User: A proline on one of the target's strands marks the site in question. The target is a molybdate transporter ATP-binding protein from Acetobacterium, possibly just one domain of it.

Target sequence: MNDELLYTPEEISQKLKITKNTVYEMVKRGDLEAHRLGKHLRISQSQFDNYLLKSKGSANQYQGTVFMEGDDQFVKIDDVNIHVHTDLTGAVKLSIRPEDIILSLEPFTSSARNIFKGQVVDLIDNADGVKVILDIGIPIMSLITRKSLENMKISKGCELYAVFKTMSITVYK

Starting nanobody: DVQLQESGGGLVQAGGSLRLSCAASGSTSSLFDMGWWRQAPGKEREFVARIILGDYIKLADSVKGRFTISIDSAENTLALQMNRLKPEDTAVYYCFASNGLKYWGQGTQVTVSS

Co-folded model of the target and the binder:
């Protein structure tokens, strides 16, 4: 889905609460993509959203409902049930840092309660490492090193397991 | 806020085709996960198809080979082409879109007569 809104560097600076000069530097160093219209920069909504997705580390945000099954707590998000540990009930939000998602080629036994098979949707390579986006029934992002990407031979369409602990999940209202 | 508007539903004979559309408006720029779910009478809502980041496509097994999902980037619309329709495809079809928060359309009825 494309958005045809174009922002000026000033408008972006106001949205991010940074200086206009910082926005120009972000574009110069490649952290933020932009269009050049003569001497002027314009940032599309898609370019700005991609920046936010890459830079904020909050790409794994979800809404769901807490429920119990026996002694175990879950949050249901679409068709996916995530093991959680929380005092909260009812409708909640989840946040999981991409660096807290382990990728595995095979299932394995560990203390992690959450293990989901998924397909690689996309790979976003930048200065901080490689963000691997998986479809496990919901989209989930893991941050790994380039060395790990190469050693594991990860590419679009690969099947992998996303593995993460209940303690890595922030549950909030 | 995001508003989703479905169109293209209706009555069709088995073996026929329909094309559903979903137009998104409002704060649409951060949407990255879009698709369709459906709900037959007396059943739970079930997944039909999705596109993630514009090019990753997942289809439910029951519709593979018959349905095609696409985005018309010029029109800012999501489409579901439904071919070789069966009576089992009768349902209300809901468009969804997500930026982390999930938005739903009102639904459009698809009825496939035998």
């Amino acid at each position: 889905m494309n958005d045809e809104l174009l922002y000026t560097p000033e408008e972006i600076s106001q949205k991010l609460k940074i200086t206009k000069n910082t926005v120009y530097e972000m574009v110069k160093r490649g952290d933020l993509e932009a269009h050049r219209l003569g001497k002027h920069l314009r940032i599309s909504q898609s370019q700005f959203d991609n920046y936010l997705l890459k830079s904020k580390g909050s790409a794994n945000q979800y809404q769901g409902t807490v429920f119990m099954e026996g002694d175990d707590q879950f949050v249901k998000i679409d068709d996916v049930n995530i093991h959680v540990h929380t005092d909260l009930t009812g409708a909640v939000k989840l946040s999981i840092r991409p660096e807290d998602i382990i990728l595995s080629l095979e299932p394995f036994t560990s203390s992690a309660r959450n293990i989901f098979k998924g397909q690689v949707v996309d790979l976003i390579d930048n200065a901080d490492g490689v963000k691997v986006i998986l479809d496990i029934g919901i989209p989930i992002m893991s941050l790994i090193t380039r060395k790990s990407l190469e050693n594991m031979k990860i590419s679009k369409g690969c099947e992998l397991y996303a593995v993460f602990k209940t303690m890595s999940i922030t549950v909030y209202k | 806020d995001v508003q989703l508007q479905e169109s293209g539903g209706g009555l069709v004979q088995a073996g026929g085709s329909l094309r559903l559309s979903c137009a998104a408006s409002g704060s649409t720029s951060s949407l990255f996960d879009m698709g369709w779910w459906r709900q037959a009478p007396g059943k739970e809502r079930e997944f039909v198809a999705r596109i993630i980041l514009g090019d990753y496509i997942k289809l439910a097994d029951s519709v593979k080979g018959r349905f095609t999902i696409s985005i018309d980037s010029a029109e800012n619309t999501l489409a579901l082409q439904m071919n070789r329709l069966k009576p089992e495809d009768t349902a209300v079809y809901y468009c969804f879109a997500s930026n982390g928060l999930k938005y739903w359309g009102q639904g459009t009825q698809v009825t496939v007569s035998s």

How do they meet?

Model: All structures and binding outcomes here are computed, not measured. Numbering runs sequentially along each chain, without an antibody scheme. The nanobody's F32 and D33 rest on that proline, the target's P139. Its CDR2 covers the target's V121 and D135, and its CDR3 reaches the target's Q63 and D78.

User: The first step changes the nanobody's F to P at position 32 and I to N at position 52. Is that worth pursuing for binding?

Model: No, predicted binding is far worse, with no reliable pose. F32 in CDR1 lies against the target's P139, and I52 in CDR2 against its V121, D135 and P139. Losing that nonpolar cover probably hurts, though neither replacement can be blamed individually.

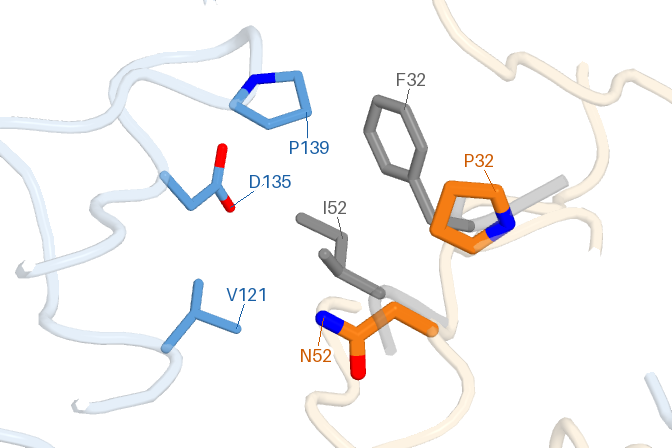
Positions 32 (F to P) and 52 (I to N) on the earlier pose, with old side chains gray, new ones orange and target V121, D135 and P139 blue. Each close-up shows one of several predicted models, with close polar atoms joined by dashes; the text counts only contacts that most of the models share.

User: Does S to F at position 29 lose affinity?

Model: Yes, predicted affinity drops. S29 in CDR1 has no steady partner, whereas F29 reaches the target's K15, F48 and L52 as the pose shifts. The added contacts don't explain the loss.

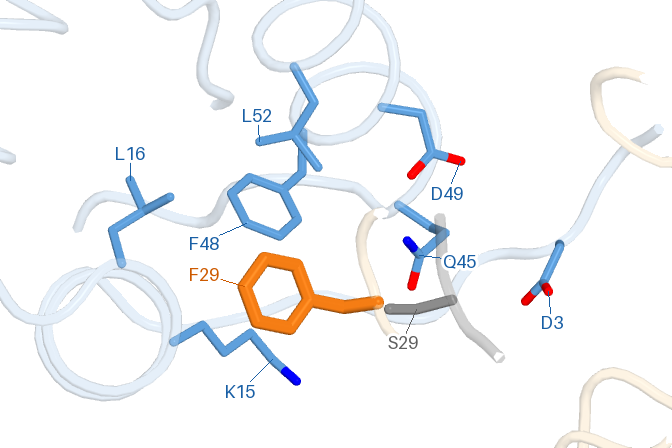
S to F at position 29, near target K15, F48 and L52.

User: I need to at least equal the best design so far. Does D to E at position 33 clear that bar?

Model: Yes, it roughly matches it in the prediction. The pose shifts, and E33 still touches the target's P139, but its negative charge sits near the target's D78. The starting design stays.

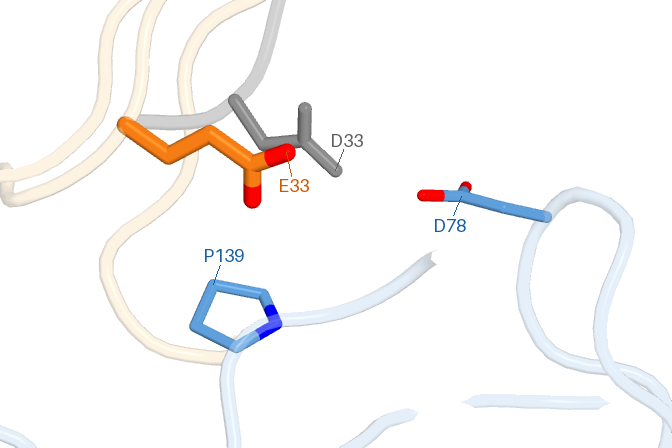
D to E at position 33, with target D78 and P139.

User: Do F to W at position 32 and G to K at position 100 improve binding, or are they a liability?

Model: They are a major predicted liability, leaving no dependable pose. A larger ring may fit poorly on the target's P139, or lysine may intrude where CDR3's G100 only grazes the target's Q61 and Y62.

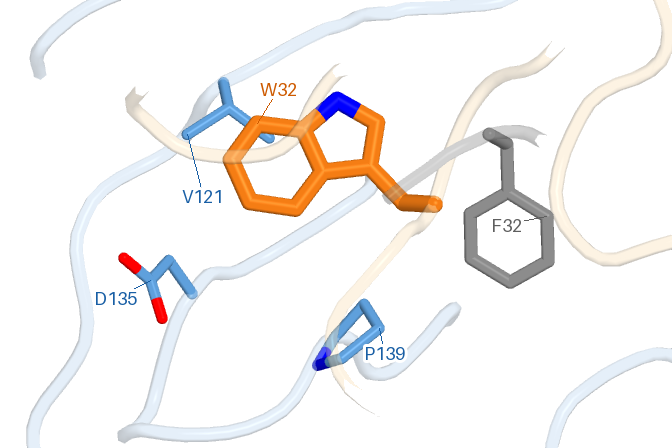
F to W at position 32, with target V121, D135 and P139.

User: Tell me whether D to N at position 33 gains or loses affinity.

Model: It gains predicted affinity and becomes the best design so far. N33 keeps the contact with the target's P139, and in a shifted pose the nanobody's K102 hydrogen-bonds to the target's Q63. Shedding a negative charge near the target's D78 plausibly helps, since glutamate keeps the charge and brings no gain.

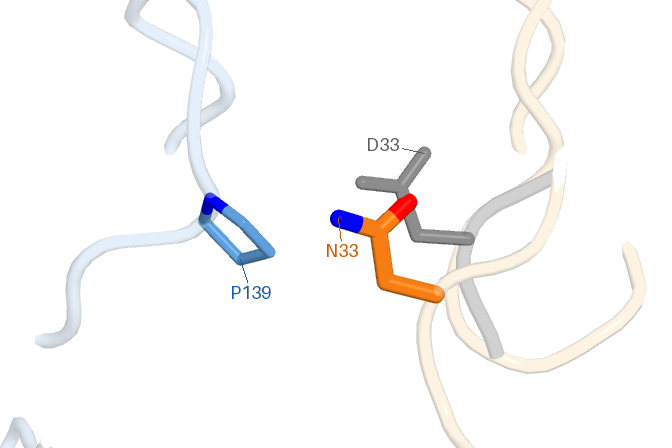
D to N at position 33, beside target P139.

User: Which way does binding move with S to G at position 30 and G to F at position 100?

Model: Upward in the prediction, so both join N33. G30 brushes the target's L52, where serine has no steady contact. F100 rests on the target's S58, where glycine only skims Q61, Y62 and Q63. The pose shifts and the nanobody's K102 loses the target's Q63. This step cannot divide the credit.

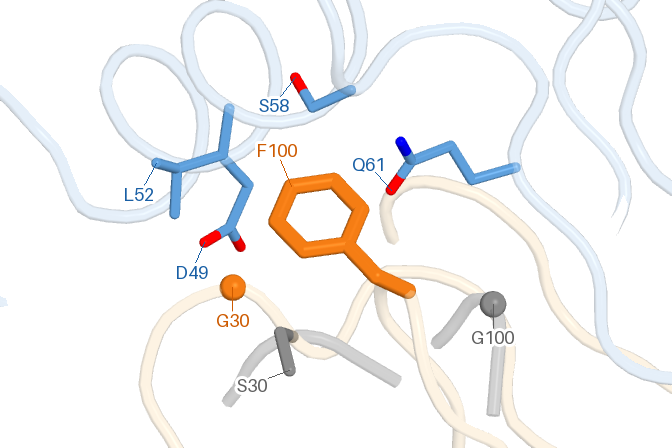
S to G at position 30 and G to F at position 100, with target L52, S58 and Q61.

User: Is K to W at position 102 worth pursuing?

Model: No, it is expected to bind far worse, and no convincing pose emerges. K102 in CDR3 forms a salt bridge with the target's D78, which a bulky, neutral ring cannot supply.

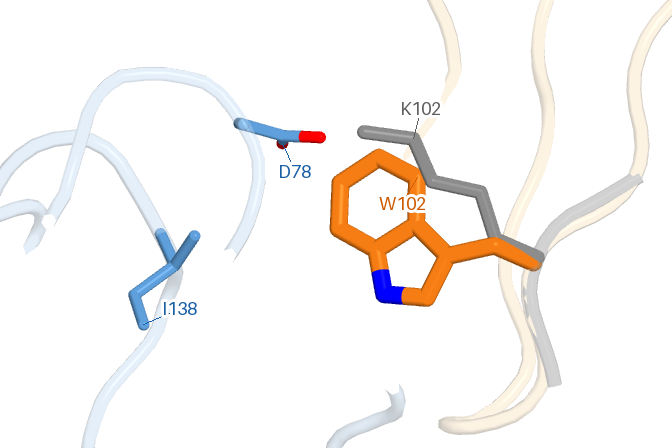
K to W at position 102 on the earlier pose, with target D78 and I138.

User: Do L to V at position 53 and Y to I at position 56 cost affinity?

Model: Yes, heavily in the model, with no trustworthy pose. In CDR2, L53 leans on the target's D122, while Y56 covers its V121 and hydrogen-bonds to its Q119 and D135. Valine has less reach and isoleucine has no hydroxyl, so either could be responsible.

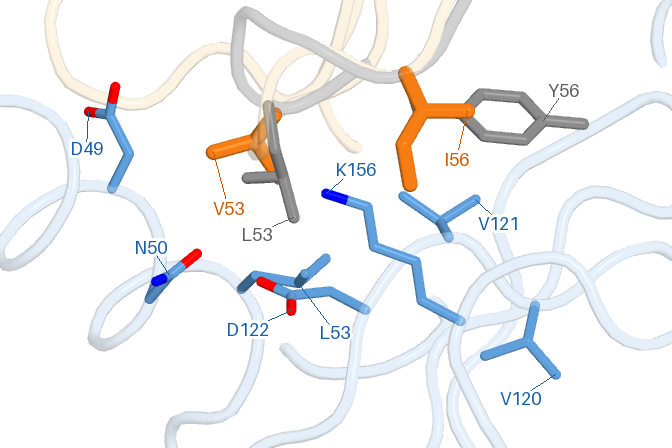
L to V at position 53 and Y to I at position 56 on the earlier pose, near target V121 and D122.

User: Does K to L at position 58 at least match the best design so far?

Model: No, it is predicted to fall far short, without a reliable pose. K58 in CDR2 only grazes the target's D135, so contacts hardly explain this. Its positive charge may complement that aspartate from a distance.

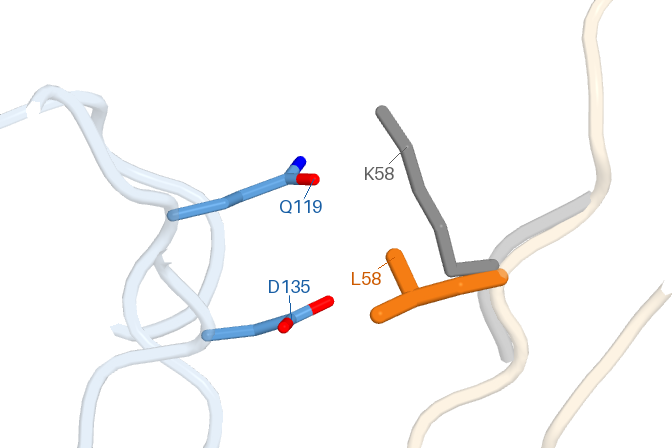
K to L at position 58 on the earlier pose, with target Q119 and D135.

User: Are L to Y at position 31 and Y to L at position 56 an improvement or a liability?

Model: A severe liability in the model, which finds no convincing pose. L31 in CDR1 has no steady partner, while leucine at 56 cannot keep tyrosine's hydrogen bonds to the target's Q119 and D135. Suspicion again falls on losing Y56, though it is never replaced alone.

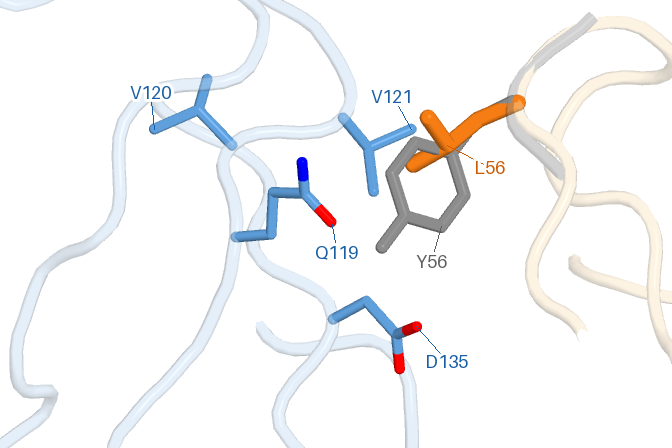
Y to L at position 56 on the earlier pose, with target Q119, V121 and D135.

User: Does D to G at position 55 gain or lose affinity?

Model: It loses much of its predicted affinity, and the pose becomes uncertain. Glycine removes the salt bridge between D55 and the target's K156, and may also loosen CDR2.

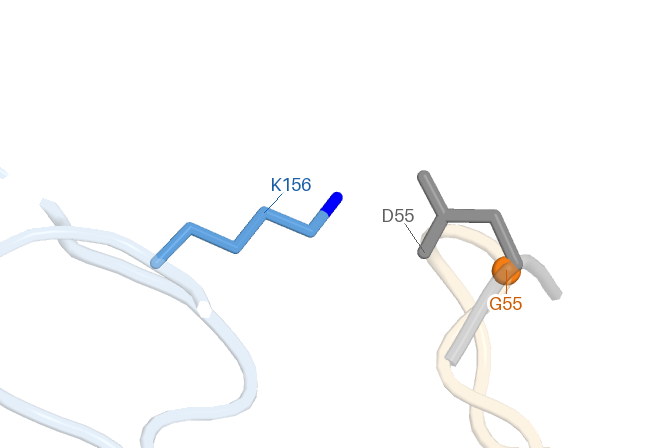
D to G at position 55 on the earlier pose, with target K156.

User: For K to E at position 102, what is the direction of any change?

Model: Sharply downward in the prediction, with no dependable pose. Glutamate would face the target's D78 with a like charge, probably turning the salt bridge into repulsion.

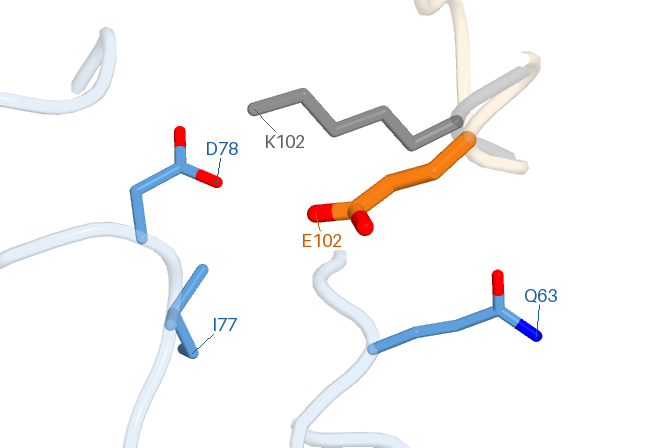
K to E at position 102 on the earlier pose, with target Q63, I77 and D78.

User: Is K to Q at position 102 worth pursuing?

Model: No, modelled binding is worse, though the loss is smaller than with tryptophan or glutamate. Q102 hydrogen-bonds to the target's D78, and the nanobody's F96 now touches that residue too. A neutral hydrogen bond apparently replaces the salt bridge only in part.

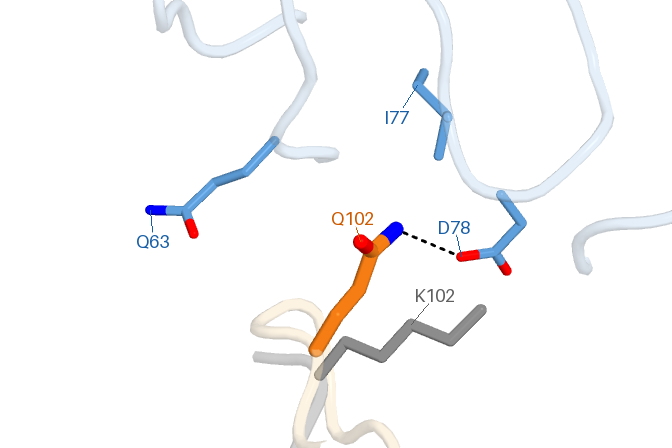
K to Q at position 102, with target Q63, I77 and D78.

User: Is affinity lost with S to K at position 29 and F to I at position 32?

Model: Yes, computed affinity falls. The pose shifts and K29 reaches the target's Q45, where serine has no steady partner. I32 keeps phenylalanine's contact with the target's L53 but loses its P139. Uncovering the proline may matter, but the replacements aren't separated.

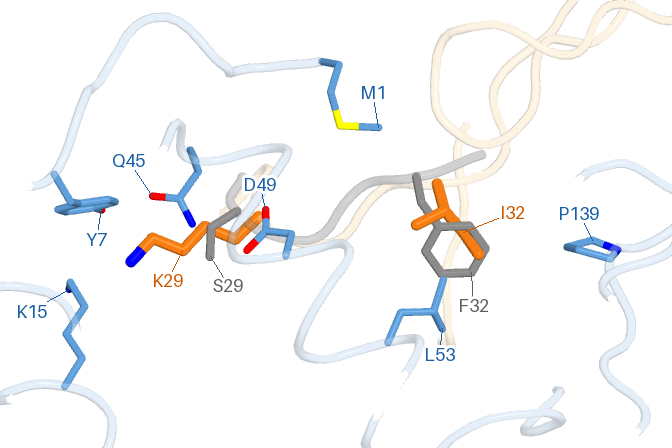
S to K at position 29 and F to I at position 32, with target Q45, L53 and P139.

User: Does S to G at position 98 clear the bar set by the best design so far?

Model: Yes, it is predicted to surpass it, and G98 is carried forward. Neither residue at this CDR3 position steadily touches the target. However, the pose shifts and the nanobody's F100 gains the target's A59, N60 and Y62. Glycine's flexibility may let the loop seat that ring better.

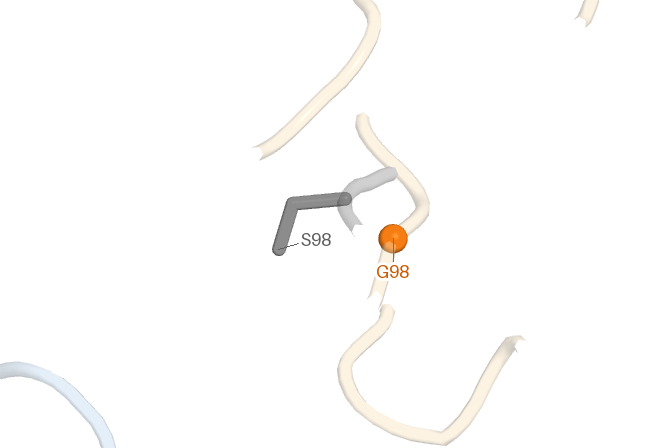
S to G at position 98, with no target residue close enough to draw.

User: Does F to G at position 100 help binding, or is it a liability?

Model: It is a predicted liability. F100 lies against the target's A59 through Y62 and P139 through M141, whereas glycine just brushes its Q61, Y62 and Q63. The pose shifts, and the nanobody's L101 loses its backbone hydrogen bond with the target's Q61. The ring seems to anchor the loop.

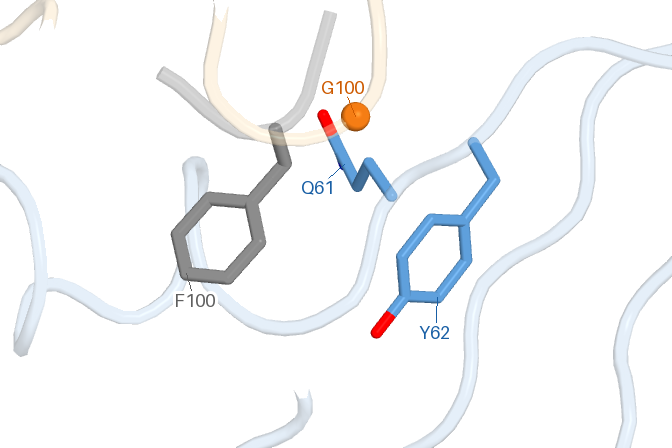
F to G at position 100, with the old binder laid onto the new pose beside target Q61 and Y62.

User: Tell me whether F to S at position 100 gains or loses affinity.

Model: The computed loss is large. Of the ring's target partners, serine keeps only Q61. As the pose shifts, the nanobody's L101 loses both its backbone bond with the target's Q61 and its packing against Q61 and Y62. Small side chains seem unable to fill this spot, though why serine fares worse than glycine is uncertain.

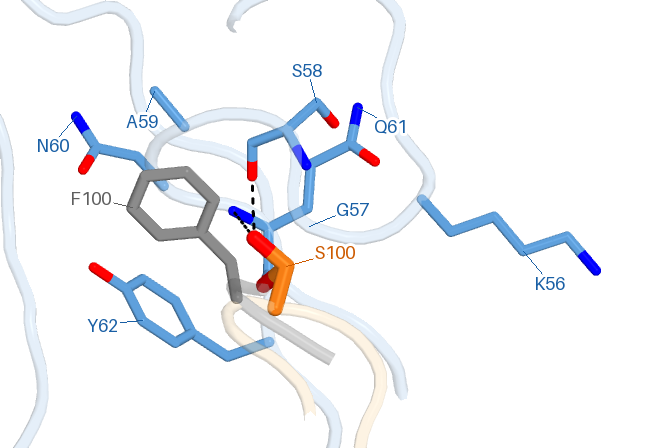
F to S at position 100, with the old binder laid onto the new pose near target S58 through Y62.

User: Which design is best overall?

Model: The one carrying G30, N33, G98 and F100. It has a confidently modelled interface and is predicted to bind far better than the start.

Its sequence: DVQLQESGGGLVQAGGSLRLSCAASGSTSGLFNMGWWRQAPGKEREFVARIILGDYIKLADSVKGRFTISIDSAENTLALQMNRLKPEDTAVYYCFAGNFLKYWGQGTQVTVSS

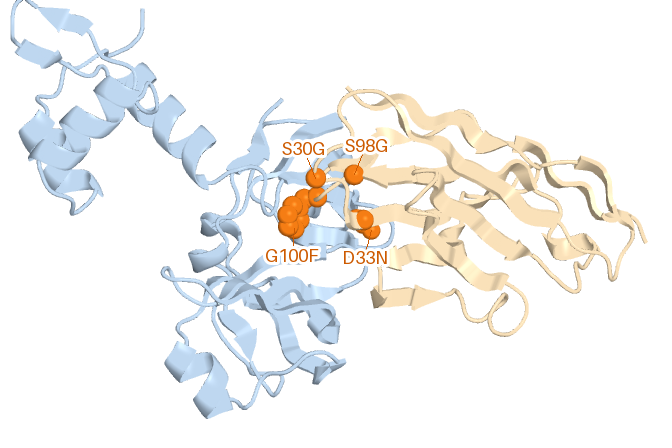
The final complex, with the target pale blue, the binder pale orange and side chains differing from the start as orange spheres.

User: What does this target want from a binder?

Model: The predictions favor phenylalanine at nanobody position 100, between the target's Y62 and P139, with a flexible G98 nearby and L101 pairing backbones with the target's Q61. They favor a neutral N33 on the target's P139, and complementary charges: K102 for the target's D78, D55 for its K156, and probably K58 near its D135.

The nanobody's F32 on the proline, I52 and Y56 over the target's V121, and L53 on its D122 also look worth keeping, though that evidence comes from paired replacements. The predictions argue against removing or reversing those charges, shrinking position 100, or adding a bulky ring at position 29.